User: Which surface of 7,8-dihydroneopterin aldolase from Chitinophagaceae does this nanobody cover?

Target: MLKIELHNLWFHAHHGLYEEEKVLGGNFNMDITLFYQPRGIPNQISDTVDYSAVYALVKNRMTKPEPLLETLVMNICNEILEKFSIAEEITVSIKKTTPPIIGFTGSVSVTYTTNRKAGI

Starting nanobody: QVQLVESGGGVVQPGRSLRLSCAASGFTDGTVGAGWYRQAPGKQRELVASIFVSRGLINYADSVKGRFTISRDNSKNTMYLQMNSLKPEDTAVYYCAKLDEYDGRYKMYWGQGTQVTVSS

In silico complex, binder last:
């Protein structure tokens, strides 16, 4: 299988449970991994998953606030599988770099992996 | 009416410091949050630092942790961003923002921005 990775996608967005998060926003980082089985050496964009189109899809989805990162990451995975029919397996990881936790200096991330159960 | 005016921007060499000020004029009761944002040409607006006043939380973007400090002087209705160890990637227009709450209603106010340029 051929693997395509989008690394270190940065977003300012308004996901979260607190009203301050919904208005002030926060910083998010996303990593995407997808797999497909090529039918030969790809030589045109229709033979592969267009990673610029994947980025456009996720960029648009990040403009729509979600209370839970779990909901967000699962919905993004499902939207990618729906849009890109040759994609067989998707992993999306979303990191909240500004979690509203007193005394916490790290980050929080949620990762979801899913595949196309009936094949193509 | 609430107005926010940023000052303290300028051109500095890498490794130097700047202190940004955000002076609020007009009525300032009900402040529940405040923040500094930045936007470089062609990039999304980034949250640099924020204060969730009622929750007692201060947040920093990963890229500025340990270098920048947000603070407030309530007697002067002024918020500050102390920027130490400046890097070329800190070059941006910096905006302050204030979040007020009145009877469960949230309102955000923005400054006009101040340019920070870090170059040798």
């Amino acid at each position: 299988m051929l693997k395509i990775e989008l690394h270190n996608l940065w977003f300012h967005a308004h996901h979260g449970l607190y009203e301050e998060e919904k208005v002030l926003g926060g910083n998010f980082n996303m990593d995407i991994t997808l797999f497909y089985q090529p039918r030969g050496i790809p030589n045109q964009i229709s033979d592969t998953v267009d990673y610029s189109a994947v980025y456009a899809l996720v960029k648009n989805r990040m403009t729509k606030p979600e209370p839970l990162l779990e909901t967000l990451v699962m919905n993004i995975c499902n939207e990618i599988l729906e849009k890109f029919s040759i994609a067989e397996e998707i992993t999306v990881s979303i990191k909240k770099t500004t979690p509203p936790i007193i005394g916490f200096t790290g980050s929080v991330s949620v990762t979801y992996t899913t595949n196309r159960k009936a094949g193509i | 009416q609430v107005q926010l005016v940023e000052s303290g921007g300028g051109v500095v060499q890498p490794g130097r410091s700047l202190r940004l000020s955000c002076a609020a004029s007009g009525f300032t009761d009900g402040t529940v949050g405040a923040g500094w944002y930045r936007q470089a040409p062609g990039k999304q607006r980034e949250l640099v630092a924020s204060i969730f006043v009622s929750r007692g939380l201060i947040n920093y973007a990963d890229s500025v942790k340990g270098r920048f400090t947000i603070s407030r002087d309530n007697s002067k209705n002024t918020m500050y961003l102390q920027m130490n160890s400046l890097k070329p990637e800190d070059t941006a227009v910096y905006y302050c923002a204030k979040l007020d709450e009145y009877d469960g209603r949230y309102k955000m106010y923005w400054g006009q921005g101040t340019q920070v340029t870090v170059s040798s």

Model: It covers a helical patch with acidic Glu19 and Glu20 and nonpolar Val23 and Leu24, neighbouring Tyr18, strand residues His12 and Asn27, and the Thr97 to Ile102 loop. Structures and binding rankings alike are computed, not measured. Numbering is sequential along each chain, without an antibody scheme.

User: What does p.Leu57Trp do to the binder?

Model: Leu57, in CDR2, rests against target Pro100, Ile101 and Ile102. The variant ranks worse. No reliable pose emerges; the indole may be too bulky for this loop.

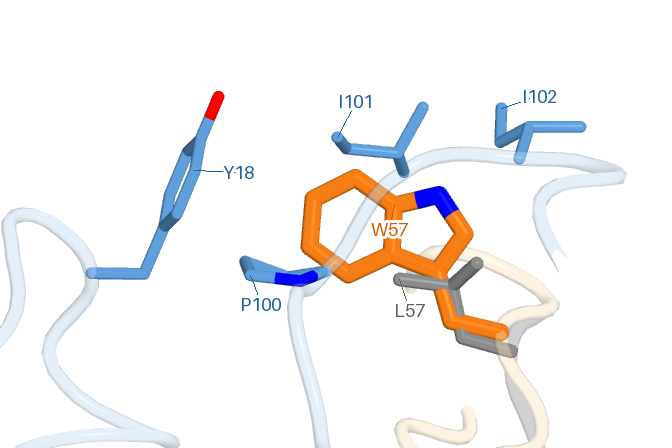
p.Leu57Trp near target Pro100, Ile101 and Ile102, with the old side chain gray, the new one orange and target residues blue. Dashes in these pictures mark polar contacts in a single prediction; a bond that most other predictions lack is treated as absent in the text.

User: And p.Arg55Ile?

Model: Arg55, also in CDR2, touches target Tyr18 and forms a salt bridge with Glu20. Isoleucine ranks far worse. Its placement is uncertain, but a short hydrocarbon cannot supply arginine's polar interactions.

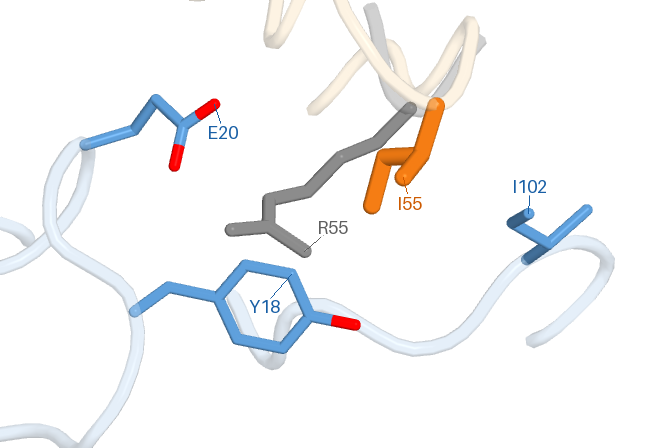
p.Arg55Ile beside target Tyr18 and Glu20.

User: What about p.Arg55Tyr?

Model: Replacing the same arginine, beside target Tyr18 and Glu20, ranks far worse. There is no dependable pose; a neutral hydroxyl probably cannot stand in for the charged guanidinium.

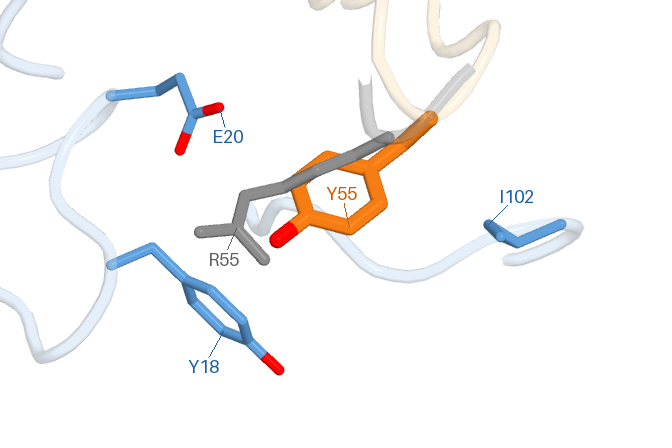
p.Arg55Tyr with target Tyr18, Glu20 and Ile102.

User: How do p.Arg55Leu and p.Leu99Met fare together?

Model: Alongside the arginine, this changes CDR3's Leu99, which contacts target Glu20, Val23 and Leu24. The pair ranks far worse, without a trustworthy pose. Losing arginine could suffice, so methionine's effect is unknown.

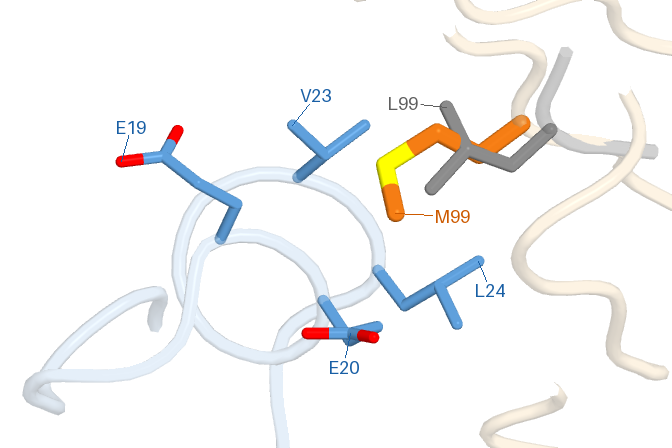
p.Leu99Met among target Glu19, Glu20, Val23 and Leu24.

User: And p.Leu99Ile alone?

Model: This reshapes the leucine lying on target Glu20, Val23 and Leu24, and ranks worse. The complex is unresolved, though branching nearer the backbone may fit the helix poorly.

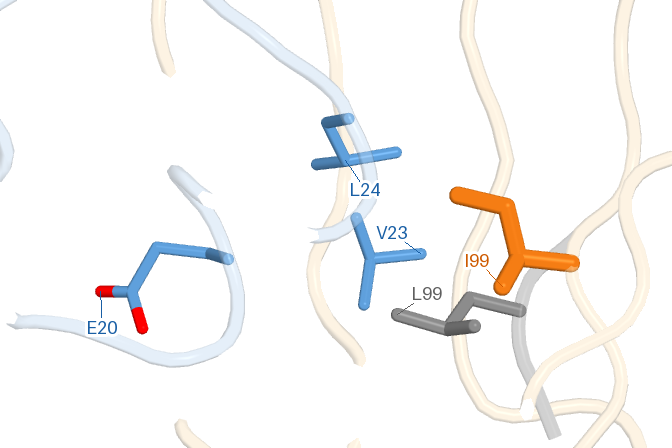
p.Leu99Ile facing target Glu20, Val23 and Leu24.

User: What happens with p.Asn59Thr?

Model: Asn59 of CDR2 touches target Thr98. The variant ranks better and becomes the current lead. Threonine keeps that contact and adds target Pro100, while binder Val32 meets target Glu20. Threonine's methyl group plausibly suits this partly nonpolar loop.

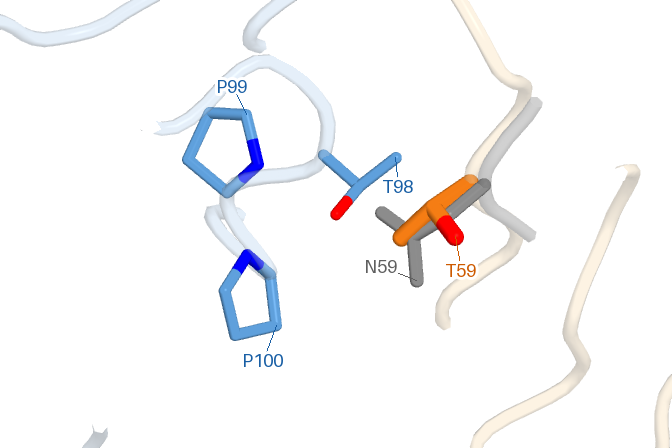
p.Asn59Thr beside target Thr98, Pro99 and Pro100.

User: What about p.Thr59Ile with p.Met108Phe?

Model: Thr59 contacts target Thr98 and Pro100; Met108, in CDR3, covers target Val23 and Leu24. This ranks far worse than the current lead. No convincing pose results, and either larger side chain might cause crowding.

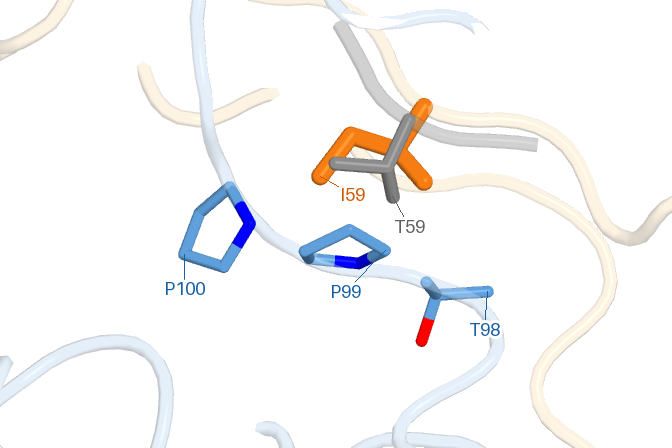
p.Thr59Ile near target Thr98 and Pro100.

User: And p.Thr59Ile with p.Met108Gly?

Model: The same loop and helix contacts are at stake. This pair ranks better, and both mutations enter the current lead. Ile59 touches target Thr98, and Gly108 only grazes target Val23.

Framework Gln44 and Arg45 gain target Phe11 and His12, respectively, and binder Arg55 hydrogen-bonds to target Tyr18. Binder Val32 and Leu47 lose their packing on target Glu20 and Thr98, and binder Tyr37 loses its hydrogen bond to target Leu24's backbone.

Only position 108 differs from the previous variant, so phenylalanine is the liability there. Glycine may let the framework settle closer, but isoleucine's own contribution is unknown.

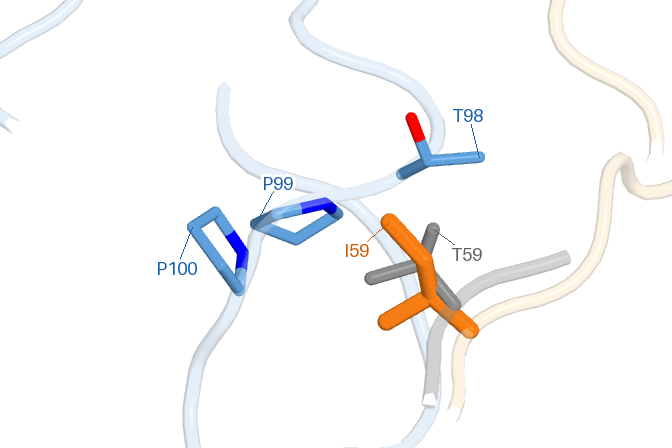
p.Thr59Ile with target Thr98, Pro99 and Pro100.

User: What do p.Arg55Trp and p.Leu99Arg do?

Model: In the current lead, Arg55 bonds to target Tyr18, and Leu99 lies against target Glu19, Glu20 and Val23. Changing both ranks far worse and leaves the pose uncertain. Nearby acids apparently do not guarantee that relocating a positive charge helps.

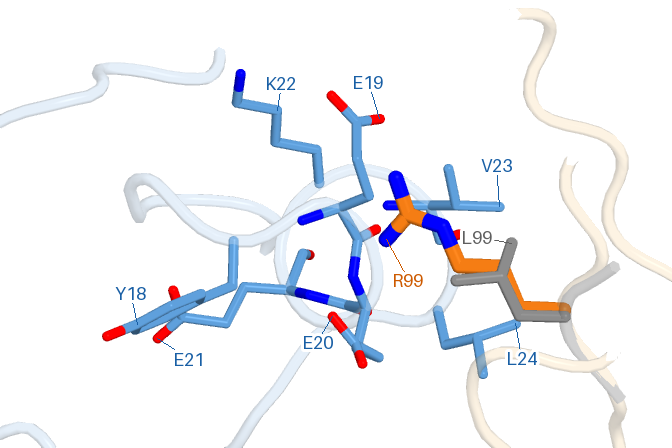
p.Leu99Arg laid onto the earlier pose, near target Glu19, Glu20 and Val23.

User: How does p.Arg55Tyr fare in this background?

Model: Arginine both touches and hydrogen-bonds to target Tyr18. Tyrosine ranks far worse. It keeps the contact without the bond, suggesting that packing alone is insufficient.

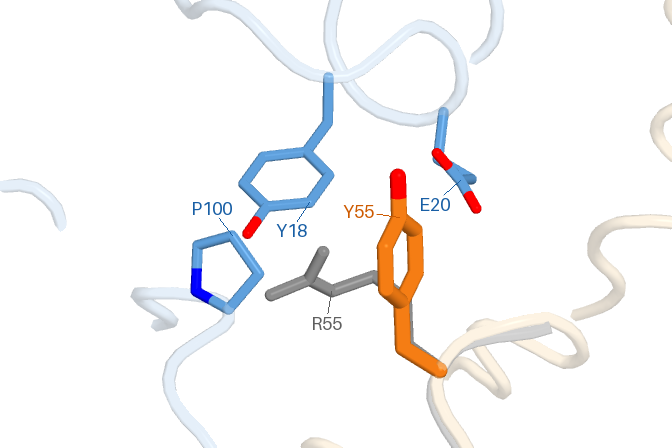
p.Arg55Tyr near target Tyr18, Glu20 and Pro100.

User: What about p.Leu99Ala with p.Gly108Leu?

Model: Leu99 covers target Glu19, Glu20 and Val23, while Gly108 hardly reaches Val23. The variant ranks worse. Both new residues merely brush target Val23 and Leu24. Binder Arg55 trades its bond to target Tyr18 for a Glu20 salt bridge. Framework Gln44 and Arg45 lose interactions with target His12, although binder Tyr37 regains its backbone bond. Bulk at 108 seemingly cannot replace packing at 99.

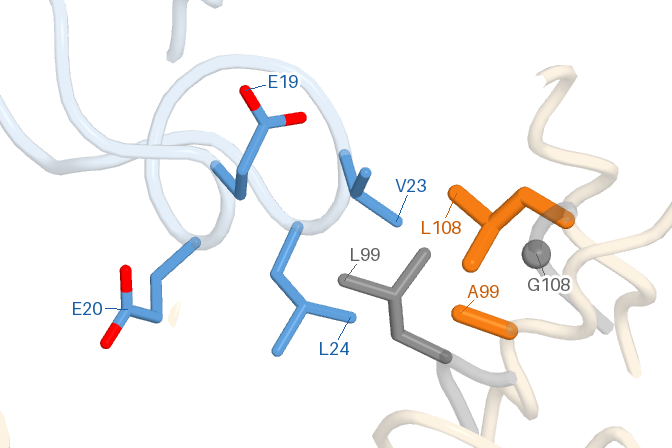
p.Leu99Ala and p.Gly108Leu facing target Glu19, Glu20, Val23 and Leu24.

User: And p.Val32Trp with p.Arg55Tyr?

Model: Val32, in CDR1, skims target Glu20, and Arg55 bonds to target Tyr18. Together the mutations rank far worse. The binder adopts a different pose: Trp32 contacts target Glu20, Leu24, Thr98 and Pro100, bonding to Thr98's backbone, while Tyr55 bonds to the backbone of target Pro99 and Phe104. These contacts presumably fail to compensate for the original arrangement.

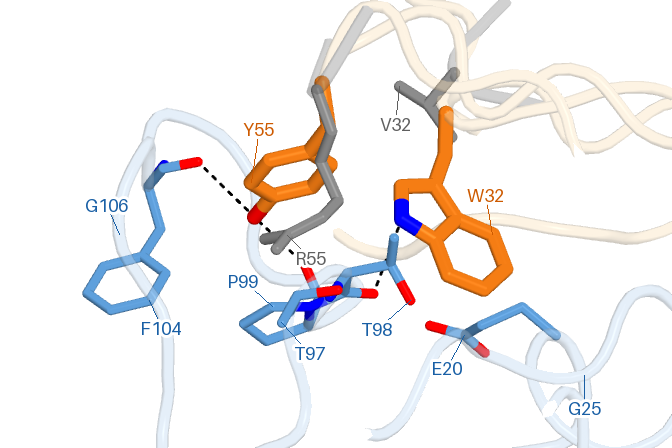
p.Val32Trp and p.Arg55Tyr near target Glu20, Thr98, Pro99 and Phe104, with the old binder laid onto the new pose.

User: What comes of p.Gly33Phe with p.Leu99Tyr?

Model: CDR1's Gly33 scarcely meets target Glu20, and Leu99 sits on the same helix. This combination ranks far worse. No pose is reliable; two aromatic rings may overfill the space.

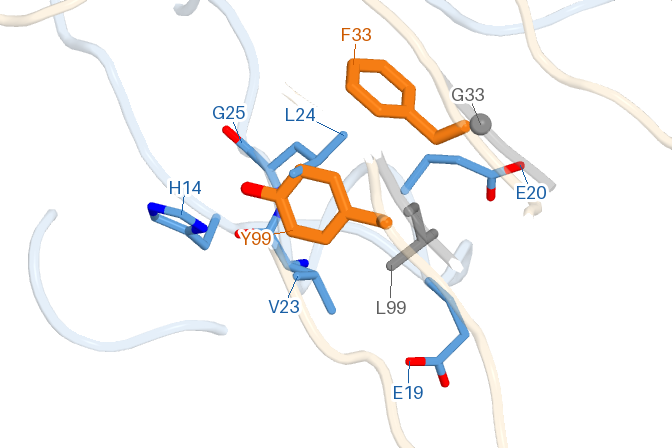
p.Gly33Phe and p.Leu99Tyr laid onto the earlier pose, near target Glu20, Val23 and Leu24.

User: How about p.Tyr106Phe?

Model: Tyr106, in CDR3, leans on target Glu19. The ranking is about unchanged, so tyrosine stays. Phenylalanine makes the same contact, suggesting the hydroxyl is dispensable.

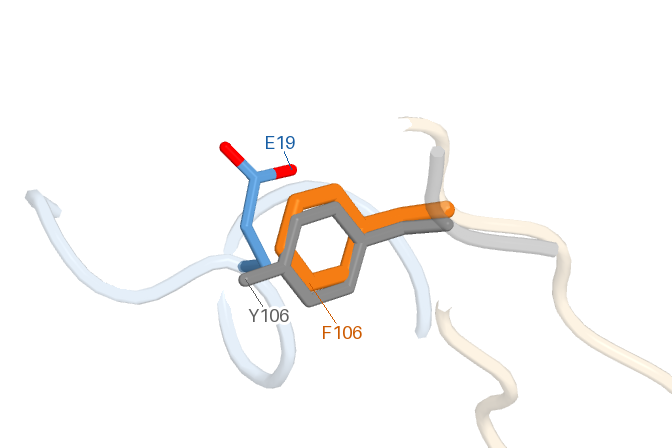
p.Tyr106Phe beside target Glu19.

User: And p.Tyr106Asn?

Model: Swapping the ring against target Glu19 for a small amide ranks far worse. Asparagine still touches Glu19, but binder Arg55 loses its hydrogen bond to target Tyr18. A broad ring may help hold the binder's orientation.

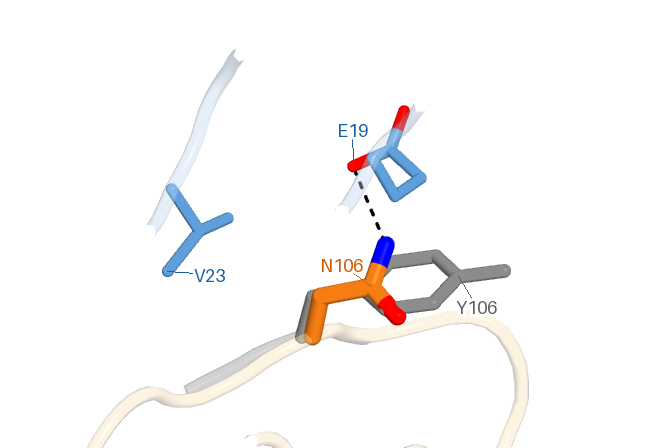
p.Tyr106Asn near target Glu19 and Val23.

User: What about p.Leu57Arg with p.Leu99Val?

Model: Leu57 covers target Pro100 to Ile102; Leu99 meets target Glu19, Glu20 and Val23. The pair ranks worse. Arg57 bonds to the backbone of target Ile101 and Phe104, and Val99 touches target Val23 and Leu24. Binder Ser54 and Arg55 gain polar contacts with target Glu20, but the bond to Tyr18 disappears. The added bonds probably do not repay that loss and the altered packing.

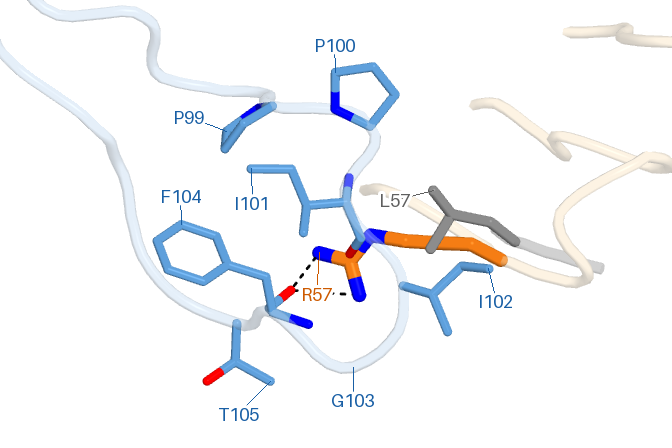
p.Leu57Arg along target Pro100, Ile101, Ile102 and Phe104.

User: And p.Phe52His with p.Leu57Val?

Model: Phe52, in CDR2, bridges target Glu20 and Pro100, next to Leu57 on the target loop. This variant ranks far worse, with no credible pose. Both mutations shrink nonpolar surface, a possible cause, though their effects cannot be separated.

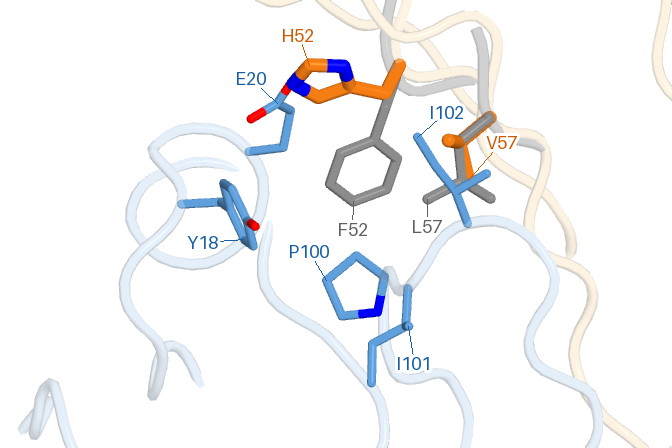
p.Phe52His and p.Leu57Val laid onto the earlier pose, near target Glu20, Pro100 and Ile102.

User: Which design ranks best overall?

Model: The one carrying p.Asn59Ile, reached through threonine, and p.Met108Gly. It ranks far better than the start, with moderate confidence in its predicted interface.

Final nanobody: QVQLVESGGGVVQPGRSLRLSCAASGFTDGTVGAGWYRQAPGKQRELVASIFVSRGLIIYADSVKGRFTISRDNSKNTMYLQMNSLKPEDTAVYYCAKLDEYDGRYKGYWGQGTQVTVSS

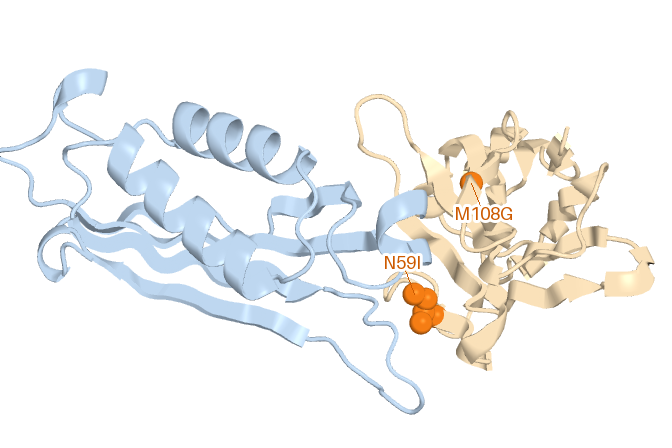
The final complex, with the target pale blue, the binder pale orange and side chains that differ from the start as orange spheres.

User: What does this target want from a binder?

Model: The predictions favor arginine at binder position 55, hydrogen-bonded to target Tyr18, leucine at 99 against the helix, and an aromatic ring at 106 over target Glu19. Along the target's Thr98 to Ile102 loop, they favor nonpolar packing from binder Phe52, Leu57 and Ile59, although the evidence for Phe52 and Ile59 comes only from paired mutations. Glycine at 108 accompanies closer framework contact with the target's Trp10 to His12 strand.

They disfavor replacing Arg55, exchanging either leucine, removing the ring at 106 or putting phenylalanine at 108. Variants with large CDR1 aromatics also rank poorly, though each carries a second mutation, and extra hydrogen bonds alone do not ensure better predicted binding.